Designing a nanobody against a phosphatase

The target is a phosphatase, with this sequence: MIKTIKGDLVKISDETSLFDVYIHGANCQSVMGAGVAAQIARRFPMVYKVDKESKLTPRQKLGKYTSCNFKNSVKHRIHFVNAYTQFTVGMGVQVDYMAIKDSFEAIRTTFGGCKLRFAMPMIGAGLGGGDWTKIKGIAEEVFKHEDMTVIEYDQKL

The starting nanobody, numbered sequentially along its chain, is: QVQLQESGGGLVQAGGSLRLSCAASERTDDLFLIGWFRQGPGKEREFAAAIIWFSGRTYYADSVKGRFTISRDNDKNTVYLQMNSLKPDDTAVYYCAADKSYVYGRPKEEELYSYWGQGTQVTVSS

Modelled complex:
Amino acid sequence: MIKTIKGDLVKISDETSLFDVYIHGANCQSVMGAGVAAQIARRFPMVYKVDKESKLTPRQKLGKYTSCNFKNSVKHRIHFVNAYTQFTVGMGVQVDYMAIKDSFEAIRTTFGGCKLRFAMPMIGAGLGGGDWTKIKGIAEEVFKHEDMTVIEYDQKL
Amino acid sequence: QVQLQESGGGLVQAGGSLRLSCAASERTDDLFLIGWFRQGPGKEREFAAAIIWFSGRTYYADSVKGRFTISRDNDKNTVYLQMNSLKPDDTAVYYCAADKSYVYGRPKEEELYSYWGQGTQVTVSS
């Protein structure tokens, strides 16, 4: 059962020690210009850098991930993960549900079983145009043995 | 800046063993992937082994699997490559490489490693 809390994922990731691994949905074109992705790129430019400098083609990214790690403002080491859940950007439904599943599996394979606390936004539900009920179901199955929290954006900031 | 220093290379007879060390100049707590590559005479540089620092998960080239073991010592900021049952074909310059990030499924691709040592020569005589 995935717990959901309200909050600002970028602020939580920078200013708290509540979670160890932060996952966000990324496109394969290295565009972090809108939504939570733009906020992540602005606050943590190394996350954008690892995506841009991966030397992977867009096709090679889909269904996989890149990641980096660093100490946040409270000296807690966090891992930030670009999960490649959609091939391109644009209006309408851009998420690829198989890519969501594959990228979540890849993340679990690497970071799972290590007693790490995972956090993610409502990946794919906003600008990605996806069905959150379906995406949450995928996350619940893949991360069923992990400590996963969904951070639902709080409009009050 | 992370600086990597290899040691432990030398001349060894076929069937022998050698242990390479790679020491990092800074704390390795932000290094994610550390590995060994090798370049034999007249050959392109190739992957040998890698380890994910925080979990200890390892990867090996098929040519060394079962003979080489990569390991880490958290206290010394050092990664080791234990090389057993050495063959003349293992003769190469061995390079330590590392990166602070990770591209899933790509531990063997040298272009994804940002930090490189200067190399240590291993020569296996028949």

All the structures and binding effects here are computed rather than measured.

We begin with Asp30Ser in the binder's CDR1, where the aspartate makes a backbone hydrogen bond with target Asn69. This variant is predicted to bind about as well as the parent sequence, our best design so far, and we set it aside. Serine keeps the bond, which presumably needs no particular charge.

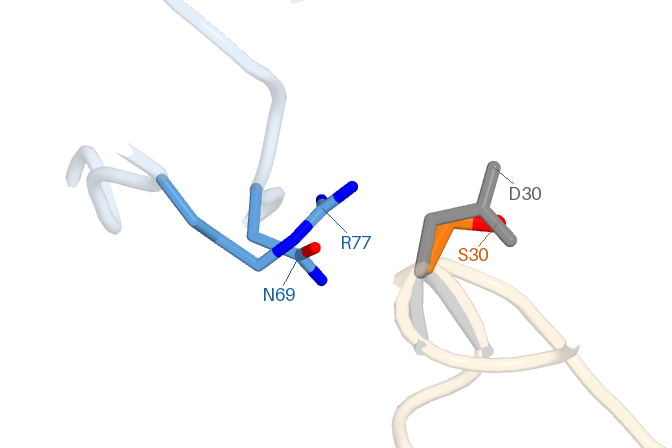
Asp30Ser is shown near target Asn69 and Arg77, with the old side chain gray, the new one orange and the target's residues blue. Only one of the repeated predictions is pictured each time, with dashes for its possible hydrogen bonds; a bond that most other predictions lack is treated as absent in the text.

Now take Tyr102Glu/Arg106Trp in CDR3. The tyrosine rests on target Thr110, and the arginine grazes target Leu56 and Gln60. With the parent sequence as the baseline, the pair lowers predicted affinity and is dropped. Glutamate only brushes the target's strand at Tyr65 to Ser67, and tryptophan hardly reaches its Lys64. Lost packing may be the cause, but we cannot separate the two edits.

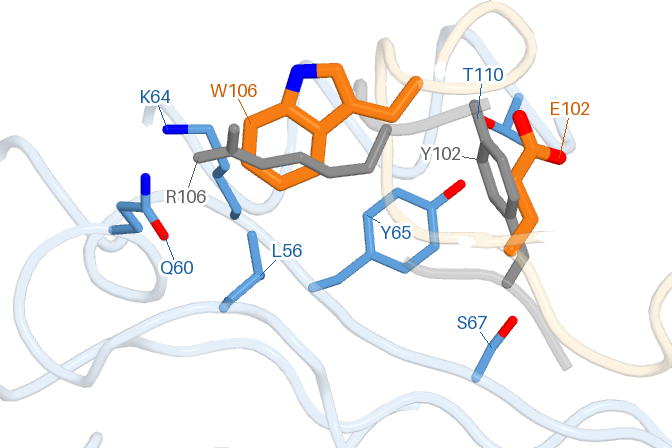
Tyr102Glu/Arg106Trp is shown with target Leu56, Gln60, Lys64, Tyr65, Ser67 and Thr110.

The binder is next changed by Asp30Ile/Tyr104Glu. Asp30 has its bond to target Asn69, while Tyr104, in CDR3, lies against target Tyr65 and Ala106. What follows for modeled binding is impairment, so the parent sequence stays. Isoleucine leans on target Arg77, and glutamate keeps the tyrosine's partners, adding target Lys64 and a backbone bond with Tyr65. But binder Asp29 loses its salt bridge to Arg77, which may contribute.

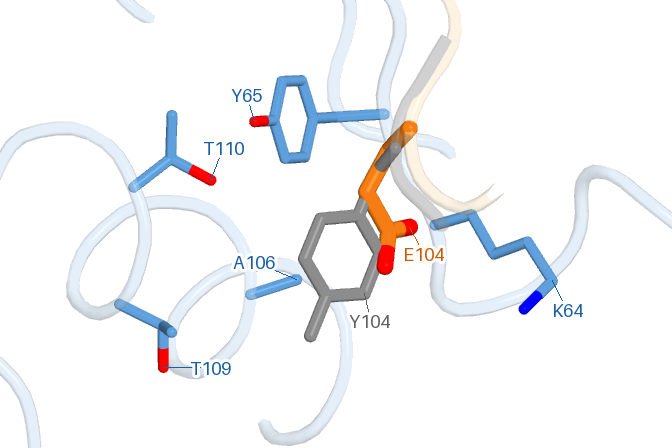
Tyr104Glu is shown with target Lys64, Tyr65, Ala106, Thr109 and Thr110.

What about Tyr102Asn, which removes the ring resting on target Thr110? Judged against the parent sequence, this variant's predicted hold is neither firmer nor looser, and we leave it behind. Asparagine packs against and hydrogen-bonds to target Tyr65, and its backbone pairs with target Ser67. These polar contacts plausibly make up for the ring.

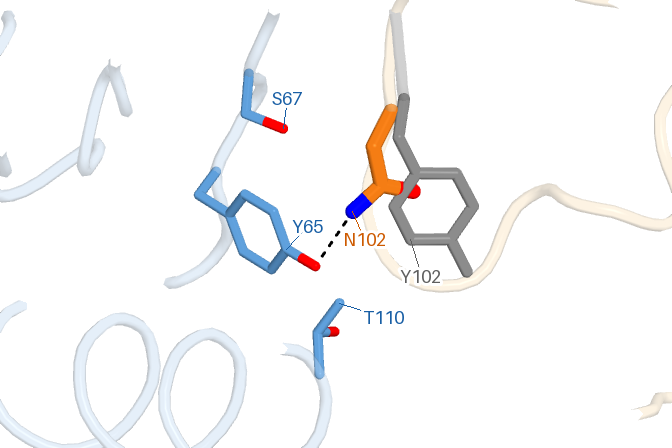
Tyr102Asn is shown with target Tyr65, Ser67 and Thr110.

Tyr104Met replaces the ring lying against target Tyr65 and Ala106. When this is modeled, the complex is essentially unaffected, and the parent sequence stands. Methionine packs on target Lys64 and makes a backbone bond with Tyr65, so a flexible nonpolar chain seems an adequate substitute here.

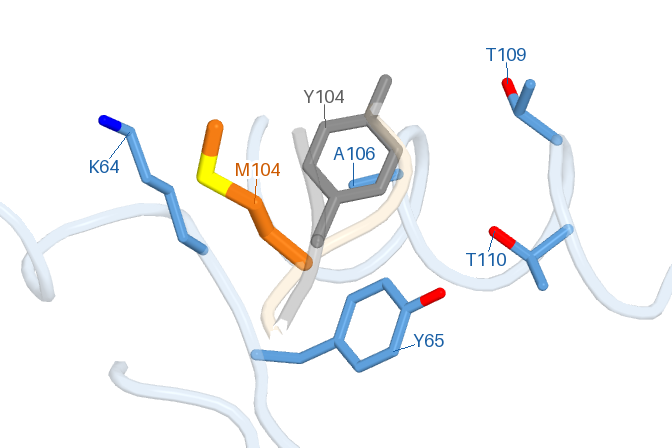
Tyr104Met is shown with target Lys64, Tyr65, Ala106, Thr109 and Thr110.

Through Ile52His we modify a CDR2 residue that only skims target Thr110. Predicted affinity falls sharply, and the edit is discarded. The variant has no reliable bound arrangement, so there are no new contacts to read. Perhaps isoleucine supports the shape of its loop in a way a polar ring cannot.

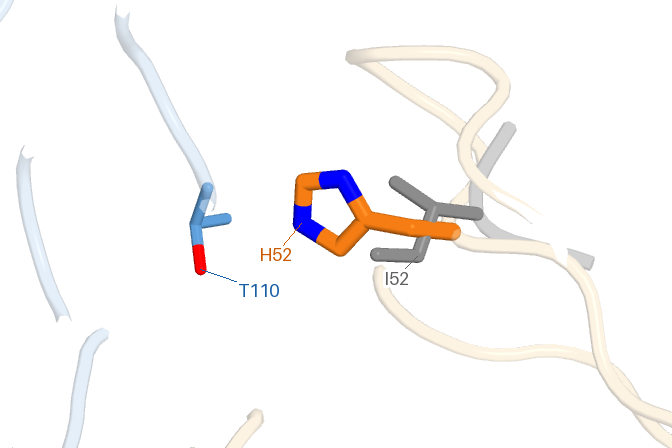
Ile52His is shown beside target Thr110.

Back in CDR3, Leu112Gln replaces a leucine that sits against Lys55, in a target loop. This variant is predicted to be a stronger binder, and it becomes the parent sequence. Glutamine makes no lasting contact, but the interface shifts elsewhere. Binder Asp30 gives up its bond to target Asn69 and takes over the Arg77 salt bridge from Asp29, and binder Phe54 reaches target Cys114. The benefit is probably indirect, and it comes despite binder Arg27 approaching the like-charged target Lys71.

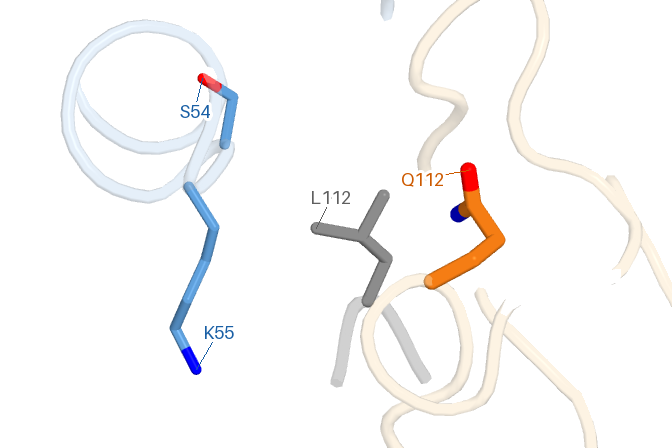
Leu112Gln is shown with target Ser54 and Lys55.

Now we try Asp30Ile alone, with the aspartate paired to target Arg77. Against the new baseline, the edit lowers computed affinity and is not kept. Isoleucine still touches the arginine but cannot complement its charge. Serine was tolerated before Asp30 held this bridge, so the charge's value may depend on the parent sequence.

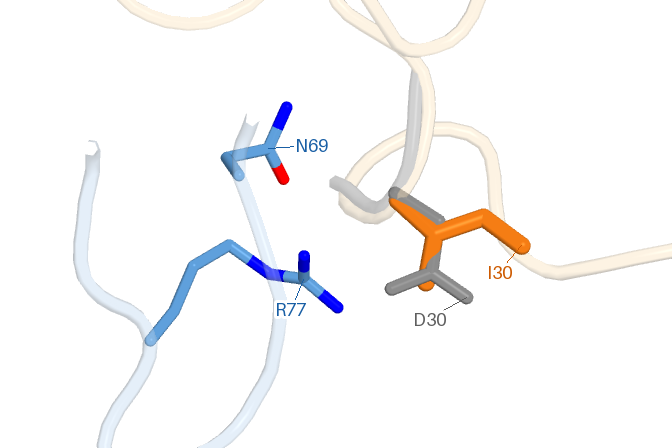
Asp30Ile is shown with target Asn69 and Arg77.

The binder is then changed by Pro107Leu, at a CDR3 position with no persistent target contact. The predicted result is enhanced binding, and we carry the edit forward. Leucine makes no stable contact either, so the contacts offer no explanation. Releasing proline's backbone constraint might let the loop settle differently.

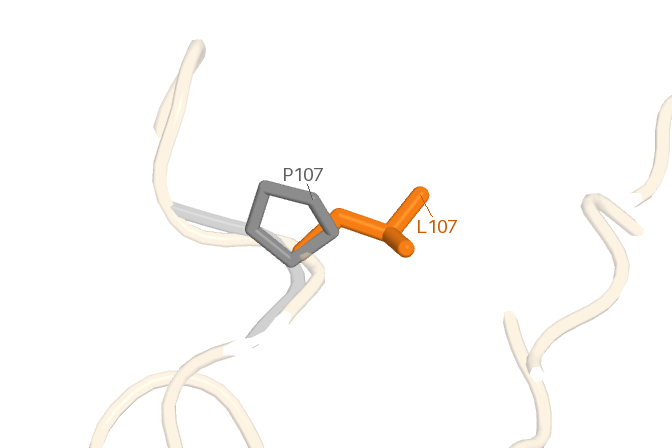
Pro107Leu is shown with no target residue near enough to draw.

Consider Asp29Tyr/Tyr102Arg. Binder Asp29 now makes a backbone hydrogen bond with target Arg77, while Tyr102 packs on target Tyr65 and pairs backbones with Ser67. This variant's modeled hold is much looser, and we keep the parent sequence. The new tyrosine lies on Arg77, and the new arginine touches Tyr65 and bonds to target Thr110. Both backbone bonds disappear, as does binder Phe32's contact with target His79. The interface seems broadly disturbed, though we cannot blame either edit alone.

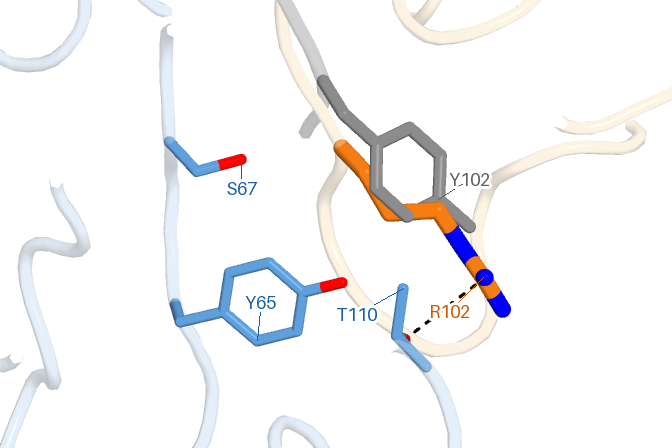
Tyr102Arg is shown with target Tyr65, Ser67 and Thr110.

Gln112Leu puts leucine back where the binder's glutamine has no steady partner. In the model the complex is greatly destabilized, so glutamine stays. Leucine regains target Lys55, but binder Asp30 loses its salt bridge, and binder Val103 and Tyr104 lose target Ser54 and Lys64, respectively. This supports the idea that position 112 influences how the rest of the binder sits.

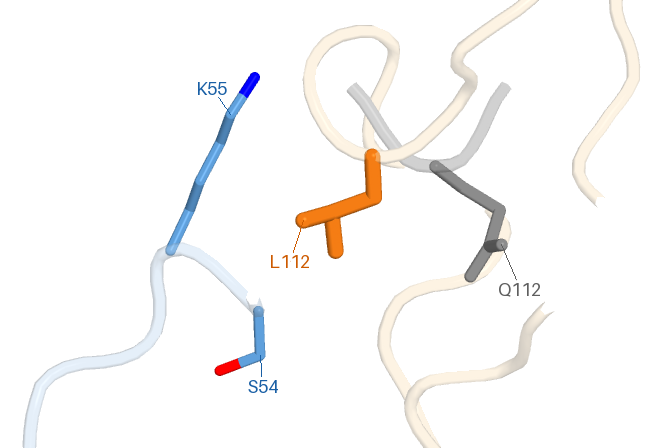
Gln112Leu is shown with target Ser54 and Lys55.

With Phe54Ser we modify a CDR2 ring that packs against target His79, Phe111, Cys114 and Leu116. Predicted affinity falls steeply, and we retain phenylalanine. Serine scarcely reaches His79, and is probably too small and polar to cover this largely hydrophobic patch.

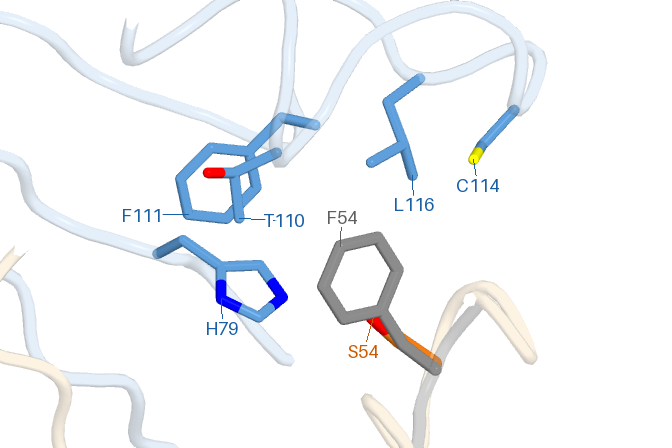
Phe54Ser is shown with target His79, Thr110, Phe111, Cys114 and Leu116.

Next comes Val103Thr/Arg106Leu in CDR3. The valine contacts target Ser54, Leu56 and Thr66, and the arginine now lies on Leu56. This variant is predicted to bind more strongly and becomes the parent sequence. Threonine keeps Leu56 and Thr66, leucine keeps Leu56, and binder Glu111 comes to rest on target Lys55. Leucine may suit a nonpolar neighbor better, with one less positive charge near the target's lysines, but neither edit is tested alone.

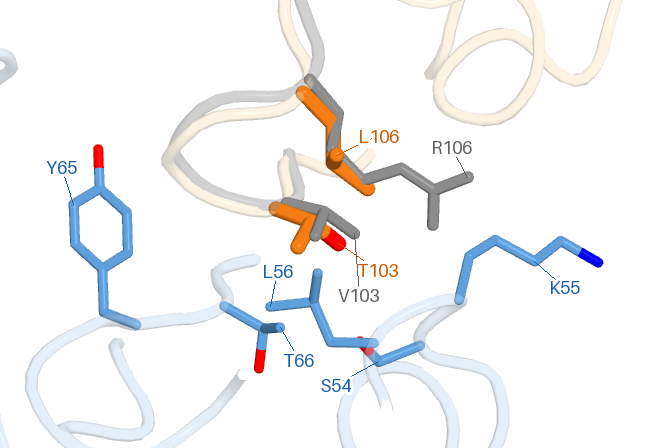
Val103Thr/Arg106Leu is shown with target Ser54, Lys55, Leu56, Tyr65 and Thr66.

Tyr104Leu alters a residue that now packs on target Lys64, Tyr65 and Ala106 and pairs backbones with Tyr65. Relative to the parent sequence, it lowers predicted affinity substantially and is dropped. Leucine keeps all those contacts, although binder Phe32 loses target Thr110, so the contacts explain little. Since methionine was tolerated in an earlier parent sequence, leucine's branched shape or its changed surroundings may matter.

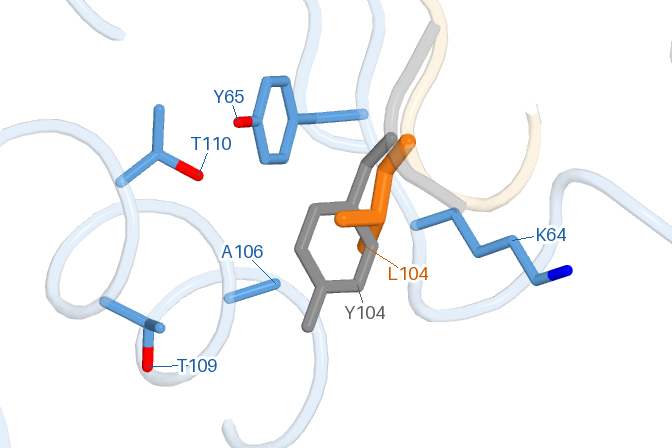
Tyr104Leu is shown with target Lys64, Tyr65, Ala106, Thr109 and Thr110.

We change the binder by Phe32Val, in CDR1, where the ring meets target His79, Thr110 and Phe111. Severe impairment is predicted, so phenylalanine remains. Valine merely brushes target Asn69, and binder Phe54 loses target Cys114. The shorter side chain apparently cannot fill the space between the target's strand and helix.

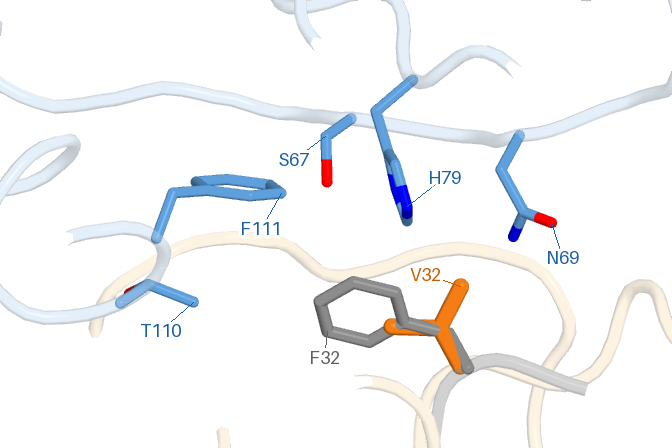
Phe32Val is shown with target Ser67, Asn69, His79, Thr110 and Phe111.

The best design overall carries Val103Thr/Arg106Leu/Pro107Leu/Leu112Gln and is predicted to bind far better than the starting nanobody: QVQLQESGGGLVQAGGSLRLSCAASERTDDLFLIGWFRQGPGKEREFAAAIIWFSGRTYYADSVKGRFTISRDNDKNTVYLQMNSLKPDDTAVYYCAADKSYTYGLLKEEEQYSYWGQGTQVTVSS

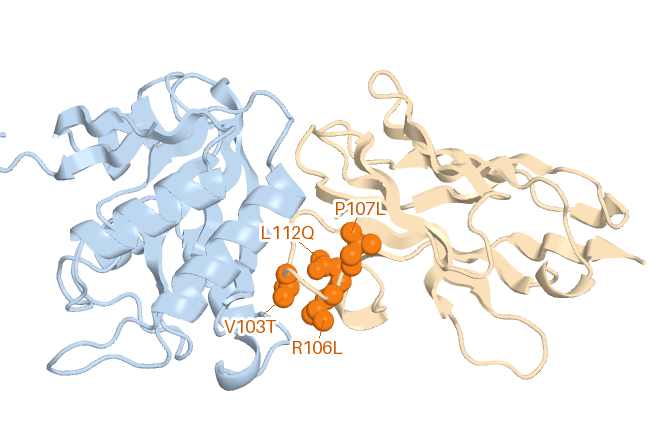
The final complex is shown with the target pale blue, the binder pale orange and the side chains that differ from the start as orange spheres.

So what does this target want? The predictions favor large aromatic side chains at binder positions 32 and 54, covering the patch around target His79 and Phe111, and aspartate at 30 opposite target Arg77. Binder Arg57, never varied, bonds to the target's backbone around Thr110. In CDR3 they favor tyrosines at 102 and 104, pairing backbones with the target's strand at Ser67 and Tyr65, though asparagine and methionine, respectively, are tolerated in the starting design. They also favor threonine at 103 together with leucine at 106 against target Leu56, and, without steady contact, leucine at 107 and glutamine at 112.

They argue against shrinking either phenylalanine, and against isoleucine at binder position 30, histidine at 52, and leucine at 104 or 112. Charged residues at 102 and 104 are also suspect, although they appear only in paired edits.